# Fitting a nanobody to the strands and helices of ribonuclease H

How does a binder grip a surface where acidic, basic and greasy side chains sit close together? This site on bacterial ribonuclease H combines all three with a glycine-rich strand, neighbouring helices and a loop near the C-terminus. A side chain that suits one neighbour may be a poor match for the next.

The target: MKQVDIFTDGSCLGNPGPGGWAAVLRYAGTQKELGGGFSGTTNNRMEILAVIEGLEALQEPCTVNLYTDSQYVRNAVEKKWLDSWQRNGWKTAARKPVKNKDLWLRLLPLLARHTVKFHWVRGHSGHPENELCDTIARGHASRGGLPPDTQAAG

The starting nanobody: QVQLVESGGGSVQAGGSLRLSCAASGSTFSNMVLGWYRQAPGKQRELVAAITPDGSTRYADFVKGRFTISRDNAKNTVYLQMNSLKPEDTAVYYCKAFVLPTLPPRLIPSYWGQGTQVTVSS

A model of the two together, with the target as the first chain:
Amino acid sequence: MKQVDIFTDGSCLGNPGPGGWAAVLRYAGTQKELGGGFSGTTNNRMEILAVIEGLEALQEPCTVNLYTDSQYVRNAVEKKWLDSWQRNGWKTAARKPVKNKDLWLRLLPLLARHTVKFHWVRGHSGHPENELCDTIARGHASRGGLPPDTQAAG
Amino acid sequence: QVQLVESGGGSVQAGGSLRLSCAASGSTFSNMVLGWYRQAPGKQRELVAAITPDGSTRYADFVKGRFTISRDNAKNTVYLQMNSLKPEDTAVYYCKAFVLPTLPPRLIPSYWGQGTQVTVSS
């Protein structure tokens, strides 16, 4: 299987508010940049979406080193929240519907298709690719003409 | 299509200063994220600094306050002011533009300049 490095970041001006996401993919010395933005979204949604879009850009099953500074994604993976939610019908401990279920449902098949190792980085910790992701995500968030994130309100 | 032309490179003694310029044409400059990269012989190209359309900046750790990126939207130009130059800064410096689309293609079009040589002698 191909080994790919994926660097991700999300940014939101206000929470909720305008937001952007970015992913940088590196393979065999080449690099691609992905990104997009929404006029009404949240930081957590942009962080999950950057991971989804980075993995969706892969043309075949890969071994992936995925770099993110998202505590929200980290908790969902490391504290086995994704596993628990699948067993309990997508409810929190307070028996309320899990937020961002739409995005989590998109992520699960990607995690099954690829062999993903998460690397949890501190924000602005000197990984140049994550700094580029932050710059692109912020660039999208600060622009006009963005589409709405229709699932963010639900 | 976007064209990028770097200028301002040259030779300077350690401790000196240079100002690099990158003039952009062929698309709306105000929608671009602009970056400076460098490549020393035998090394991979690495990010030096980047600037968003709204003027927010990011720097690589090795910059340590010595370089400043800025943009002049009226002149469609991005600059890199390089102070306190060291021999380790010797490299070809490249301008890169990321054209941020308003509609959703995921891939961000990007364009490189041809590069300008910076040589710092001890």

All structures and binding outcomes here come from computation, and none has been measured. Residues are numbered sequentially along each chain, without an antibody numbering scheme.

At the start, the nanobody's CDR2 loop lies against the target helix carrying T135 and R138, while CDR3 runs along the strand from E33 to G35. Each variant is built on and compared with the best design so far, called the reference.

## 1. F98Y

The binder's F98, in CDR3, rests against the target's E33 and L132. For the F98Y variant, we'd expect binding on par with the reference's.

Tyrosine touches the same two residues, so the ring probably does the work and the hydroxyl adds little. The edit is not kept.

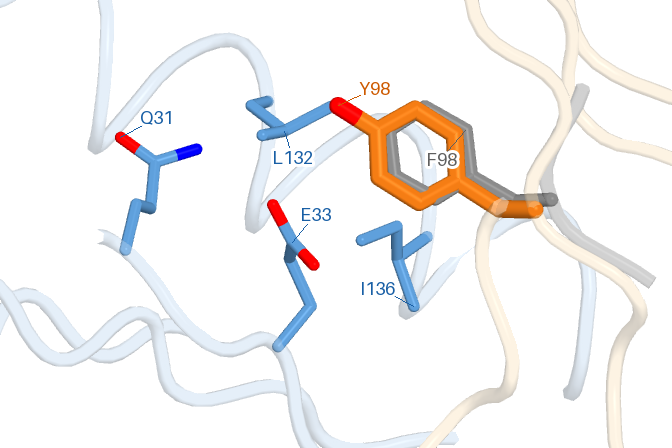
F98Y beside the target's Q31, E33, L132 and I136, with the old side chain gray, the new one orange and target residues blue. In every panel, a dashed line is a polar contact in that particular model; some don't hold up in repeat predictions, and the text doesn't count them.

## 2. D54E and R106S

In CDR2, D54 touches the target's S142. In CDR3, R106 lies against the target's W21, forms salt bridges with E53 and E56, and shares a backbone hydrogen bond with G35. It also sits near the target's own R106. With D54E and R106S, predicted binding improves.

E54 still touches S142. S106 keeps the W21 contact and the backbone bond but gives up the salt bridges, and the binder's V33 now meets the target's T135. Relief of the arginine–arginine repulsion may outweigh the lost bridges, though neither edit is tested alone. This becomes the reference.

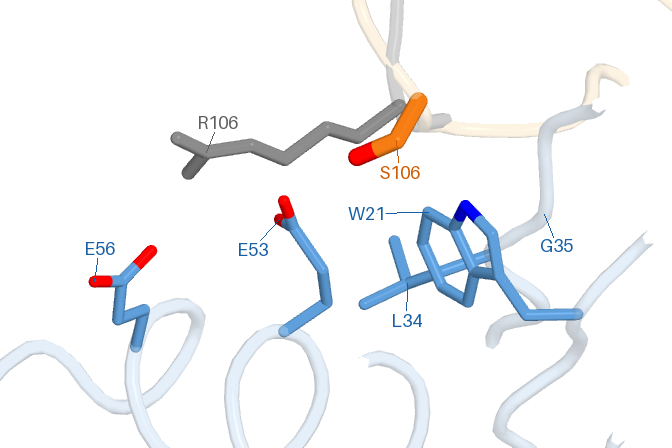
R106S with the target's W21, L34, G35, E53 and E56.

## 3. R58Y

R58 in CDR2 hydrogen-bonds to the target's H124 and pairs with E131 and D134, close to the positive R138. Introduced into the binder, R58Y gives a predicted affinity that is conserved.

Y58 simply leans on E131, and some nearby contacts with the target's T135 and R138 disappear. Arginine's attractions may have been partly offset by repulsion from R138. The reference keeps R58.

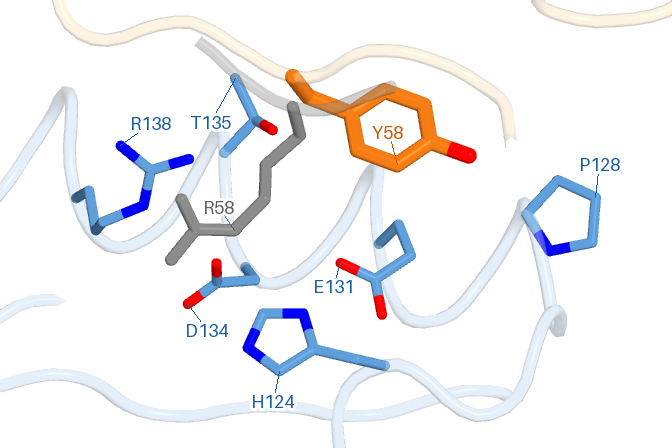
R58Y with the target's H124, P128, E131, D134, T135 and R138.

## 4. K96Q

K96, at the base of CDR3, forms a salt bridge with the target's E33. For K96Q, we'd expect binding to be far weaker than the reference's.

The variant has no reliably modelled pose. Glutamine is polar but neutral, which suggests that the positive charge opposite E33 is an anchor. K96 stays.

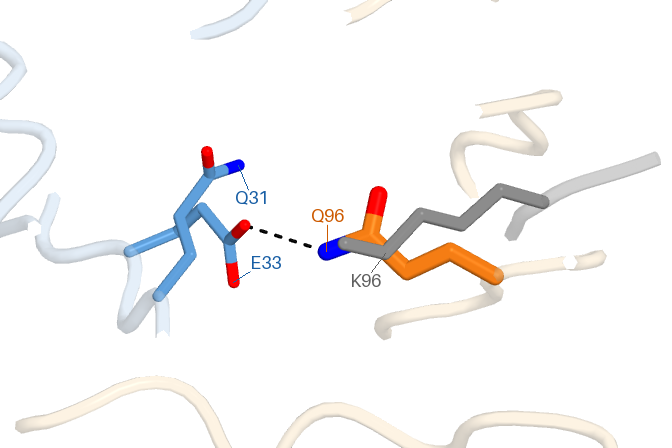
K96Q with the target's Q31 and E33.

## 5. P105S

P105 in CDR3 makes no consistent contact with the target. With P105S, modelled binding improves.

Serine hydrogen-bonds to the target's E53. The interface also shifts: the binder's N31 bonds to the target's R143 and F98 reaches I136, while a few other CDR3 contacts fade. A small hydrogen-bond donor suits a carboxylate, and removing proline's ring may let the loop settle better. This is the new reference.

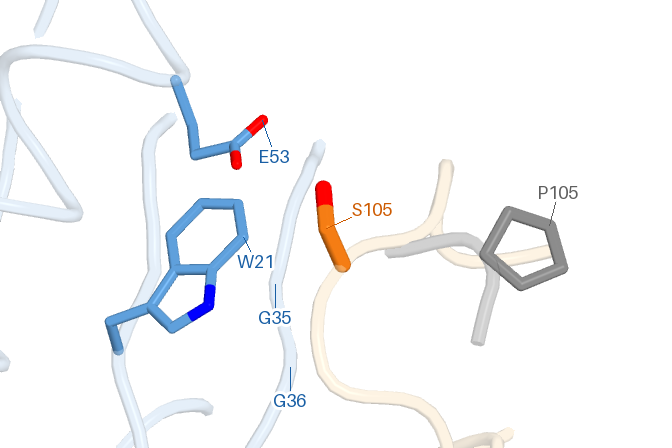
P105S with the target's W21, G35, G36 and E53, the old binder laid onto the new pose.

## 6. E54D, S56V, F98Y and P101S

In CDR2, E54 hydrogen-bonds to the target's S142 and S56 to R138. In CDR3, F98 sits against the target's E33, L132 and I136, while P101 only grazes H140 and R143. Together, these edits give a predicted affinity that is improved.

The restored D54 forms a salt bridge with R138, and V56 lies against that same arginine. Y98 and S101 touch what their predecessors did. Elsewhere, the binder's T102 gains the target's G145, I108 gains I136 and H140, and R58 moves away from E131 and R138.

Meeting both arginine's charge and its hydrocarbon stem is a plausible benefit, but the credit cannot be divided, and F98Y alone was neutral earlier. All four edits enter the reference.

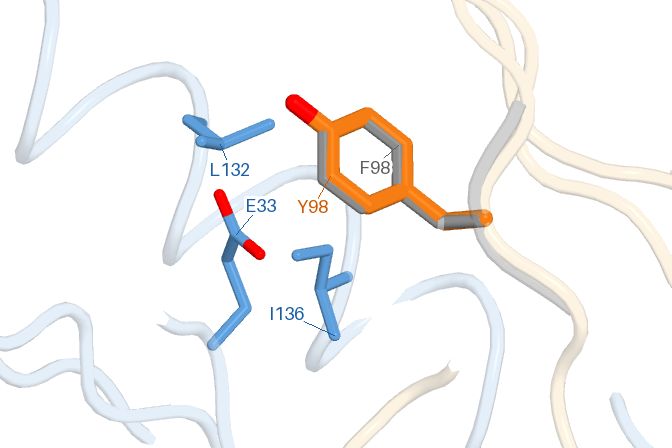
F98Y with the target's E33, L132 and I136.

## 7. L103R

L103 in CDR3 shares a backbone hydrogen bond with the target's G37. For L103R, we'd expect binding to match the reference's.

Arginine keeps that bond. Farther off, the binder's Q44 gains a hydrogen bond to the target's R26, and N31 loses its bond to R143. Position 103 seems to work through its main chain, leaving the side chain fairly free. L103 is retained.

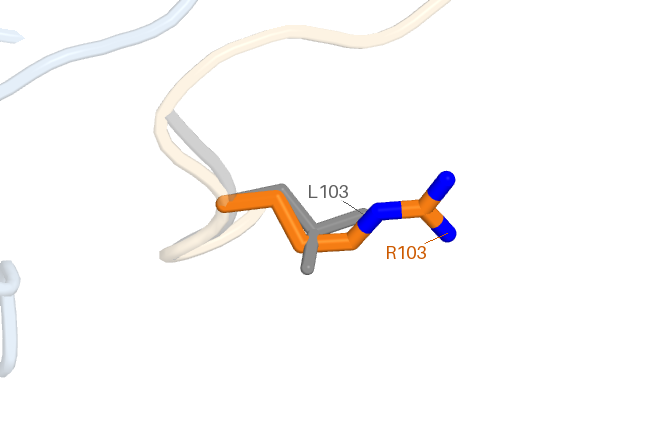
Close-up of L103R, with no target residue near enough to draw.

## 8. Y59S and T102S

Y59 in CDR2 only brushes the target's E131, and T102 in CDR3 rests on G145. With Y59S and T102S, predicted binding weakens sharply.

Both serines make only glancing contact. The binder's D54 loses its salt bridge to R138, and L103 its backbone bond to G37. Threonine's methyl may help seat CDR3, or tyrosine may support CDR2, but this pair cannot tell us which matters. Neither edit is kept.

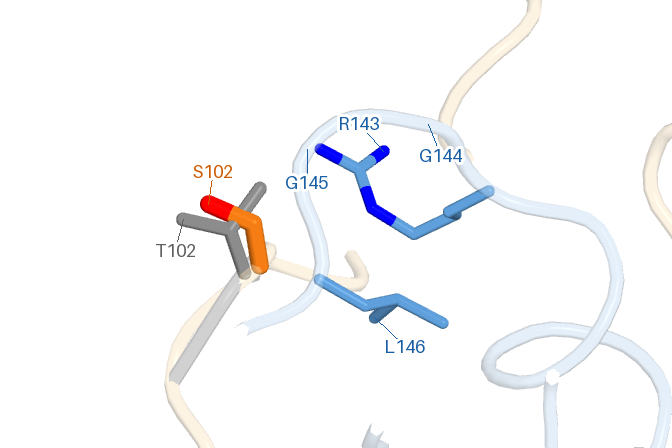
T102S with the target's R143, G144, G145 and L146.

## 9. G55S

G55 in CDR2 has no lasting contact with the target. Introducing G55S gives a modelled affinity that is essentially unchanged.

Serine finds no partner either, and the loop apparently has room for it. The reference stands.

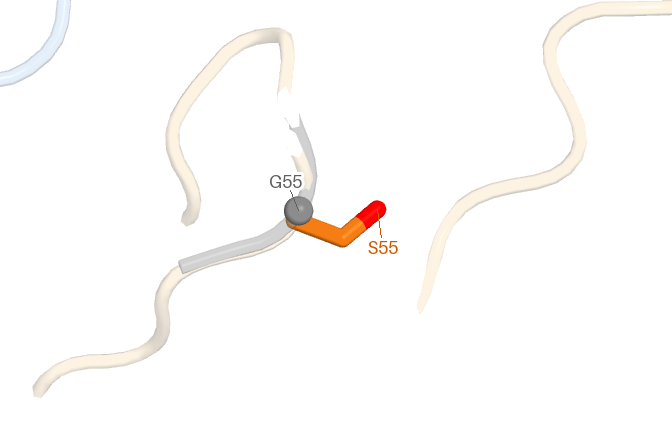
Close-up of G55S, with no target residue within drawing range.

## 10. D54V, T102R, L103S and S105Y

The binder's D54 pairs with the target's R138 and touches S142. T102 rests on G145, L103 bonds to the G37 backbone, and S105 bonds to E53. For this variant, we'd expect binding to be weaker than the reference's.

V54 keeps only the S142 contact, and S103 loses the backbone bond. R102 hydrogen-bonds to the target's G144 backbone but brings its charge near R143. Y105 spreads over the target's W21, F38, L49 and E53 without serine's hydrogen bond. The extra packing apparently cannot make up for lost polar pairings and a new repulsion. The set is dropped.

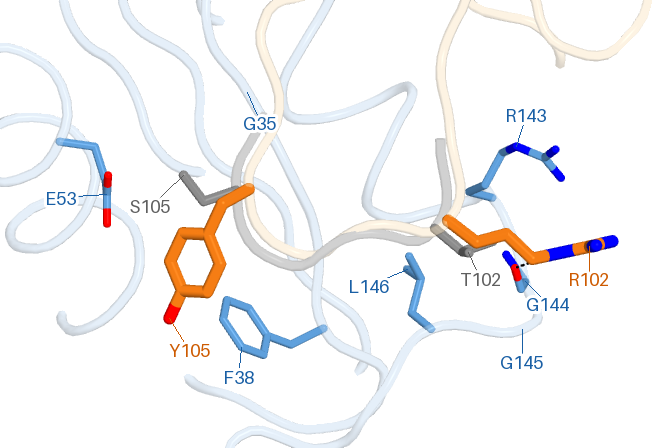
T102R and S105Y with the target's G35, F38, E53 and R143 through L146.

## 11. T102S, S106P, L107S and S110A

In CDR3, T102 touches the target's G145, S106 bonds to the G35 backbone, L107 covers K32 and L34, and S110 skims E33. With these four edits, computed binding weakens greatly.

P106 keeps the G35 bond and touches W21, but S102 and S107 hardly reach the target, and A110 has no stable contact. The binder's L103 and P104 lose their backbone bonds to G37 and W21. Stripping away leucine's hydrophobic cover while stiffening the loop could explain the drop, though no single cause is isolated. None of the edits is kept.

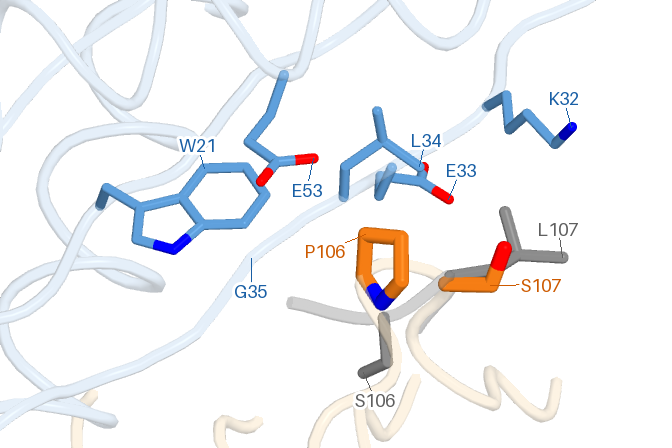
S106P and L107S with the target's W21, K32 through G35, and E53.

## 12. S105P

The binder's S105 hydrogen-bonds to the target's E53. Putting proline back with S105P gives a predicted affinity that is severely compromised.

P105 has no steady partner, and the bonds from L103 to the target's G37 and from P104 to W21 vanish too. Read alongside variant 5, this suggests that serine both supplies a hydrogen bond and allows a backbone shape that suits its neighbours. S105 stays.

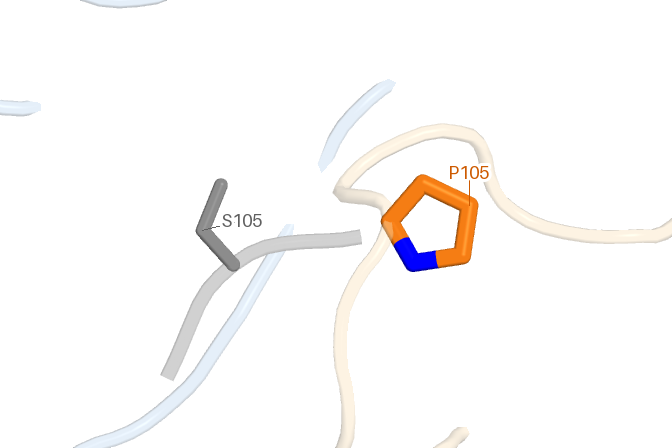
S105P with the old binder laid onto the new pose and no target residue close enough to show.

## 13. Y98S, L103Q, P104I and S105R

The binder's Y98 covers the target's E33, L132 and I136. L103 bonds to G37, P104 bonds to W21 and touches F38 and P147, and S105 bonds to E53. Here we'd expect binding to be weaker than the reference's.

Q103 and I104 preserve the old contacts, while R105 lies against W21 and forms a salt bridge with E53. S98, however, only grazes E33, and the binder's I108 loses the target's I136 and H140. The missing ring is a likely culprit, although the other edits may contribute. The reference is unchanged.

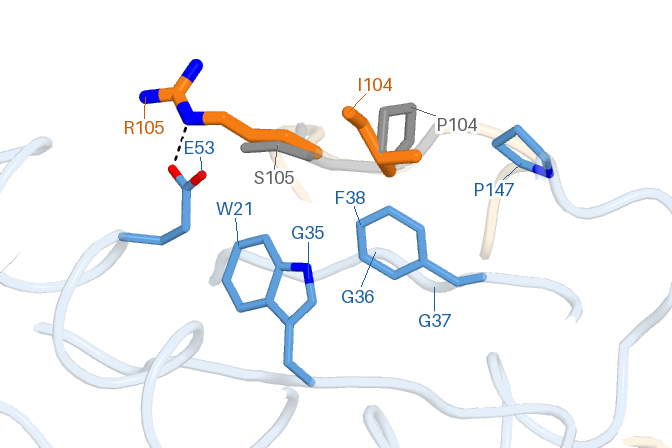
P104I and S105R with the target's W21, G35 through F38, E53 and P147.

## 14. T52Q

T52 in CDR2 nestles against the target's T135, R138 and G139. With T52Q, predicted binding weakens substantially.

Glutamine still touches R138 and G139 but loses T135. The binder's A50 also leaves T135, and both D54 and V56 lose hold of R138. The longer side chain probably keeps CDR2 from sitting snugly on the helix. T52 stays.

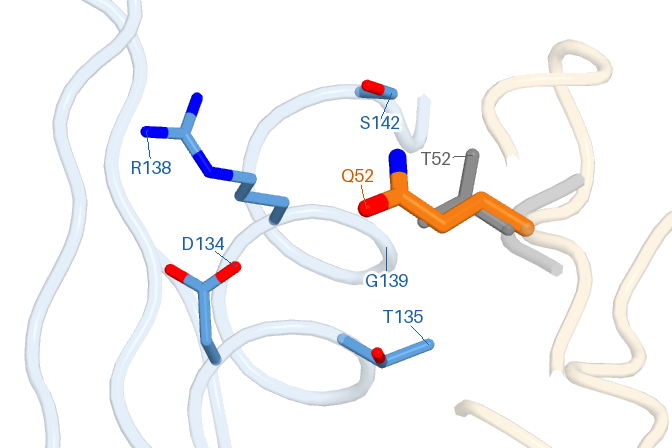
T52Q with the target's D134, T135, R138, G139 and S142.

## 15. Y98R

The binder's Y98 spans the target's E33, L132 and I136. Y98R gives a predicted affinity that is heavily compromised.

No trustworthy pose emerges. Arginine might seem a partner for E33, but the binder's K96 already fills that role, and a charge is likely a poor replacement for a ring beside two hydrophobic residues. The edit is rejected.

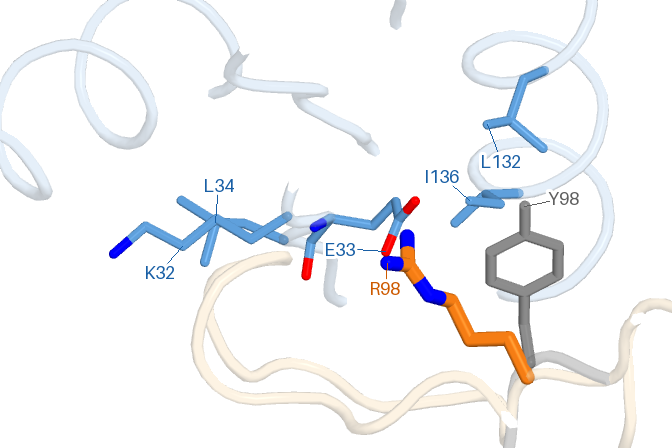
Y98R with the target's K32, E33, L34, L132 and I136, the variant laid onto the earlier design's pose.

## 16. G55S, Y98T, L103R and S105P

The binder's G55 has no regular partner, Y98 covers the target's E33, L132 and I136, L103 bonds to G37, and S105 bonds to E53. For this combination, we'd expect binding far weaker than the reference's.

The complex cannot be modelled with confidence. G55S and L103R were each neutral alone, whereas S105P was very costly, so proline is a likely cause, perhaps compounded by losing the ring at 98. These edits are left behind.

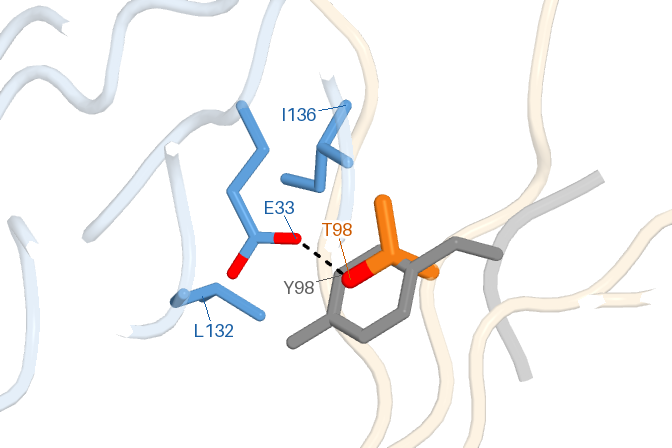
Y98T with the target's E33, L132 and I136.

## The best design

Variant 6 is the best overall, with a confidently modelled interface and predicted binding far better than the start's. It carries S56V, F98Y, P101S, P105S and R106S, with position 54 back at aspartate.

Its sequence: QVQLVESGGGSVQAGGSLRLSCAASGSTFSNMVLGWYRQAPGKQRELVAAITPDGVTRYADFVKGRFTISRDNAKNTVYLQMNSLKPEDTAVYYCKAYVLSTLPSSLIPSYWGQGTQVTVSS

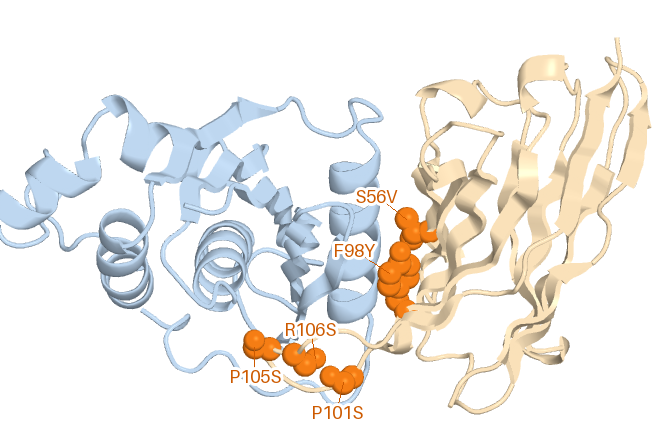
The whole final complex, with the target pale blue, the binder pale orange and side chains that differ from the start as orange spheres.

## What this target wants

The predictions favor a CDR3 that follows the target's strand, with backbone bonds from binder positions 103, 106 and 108 to G37, G35 and E33. The best-supported side-chain choices are lysine at 96 opposite the target's E33, an aromatic ring at 98 over L132 and I136, and serine at 105 to bond with E53. Hydrophobic L107 and I108 cover the target's L34 in the best model. Serine at 106 and threonine at 102 are also favored, though only on evidence from combined edits.

In CDR2, the models favor compact threonine at 52 against the helix, with D54 and V56 plausibly helping by holding the target's R138. Binder positions 55, 58 and 103 tolerate the single edits tried.

The predictions argue against neutralizing 96, replacing the ring at 98, placing proline at 105 or lengthening 52. More tentatively, they discourage putting positive charge beside the target's arginines.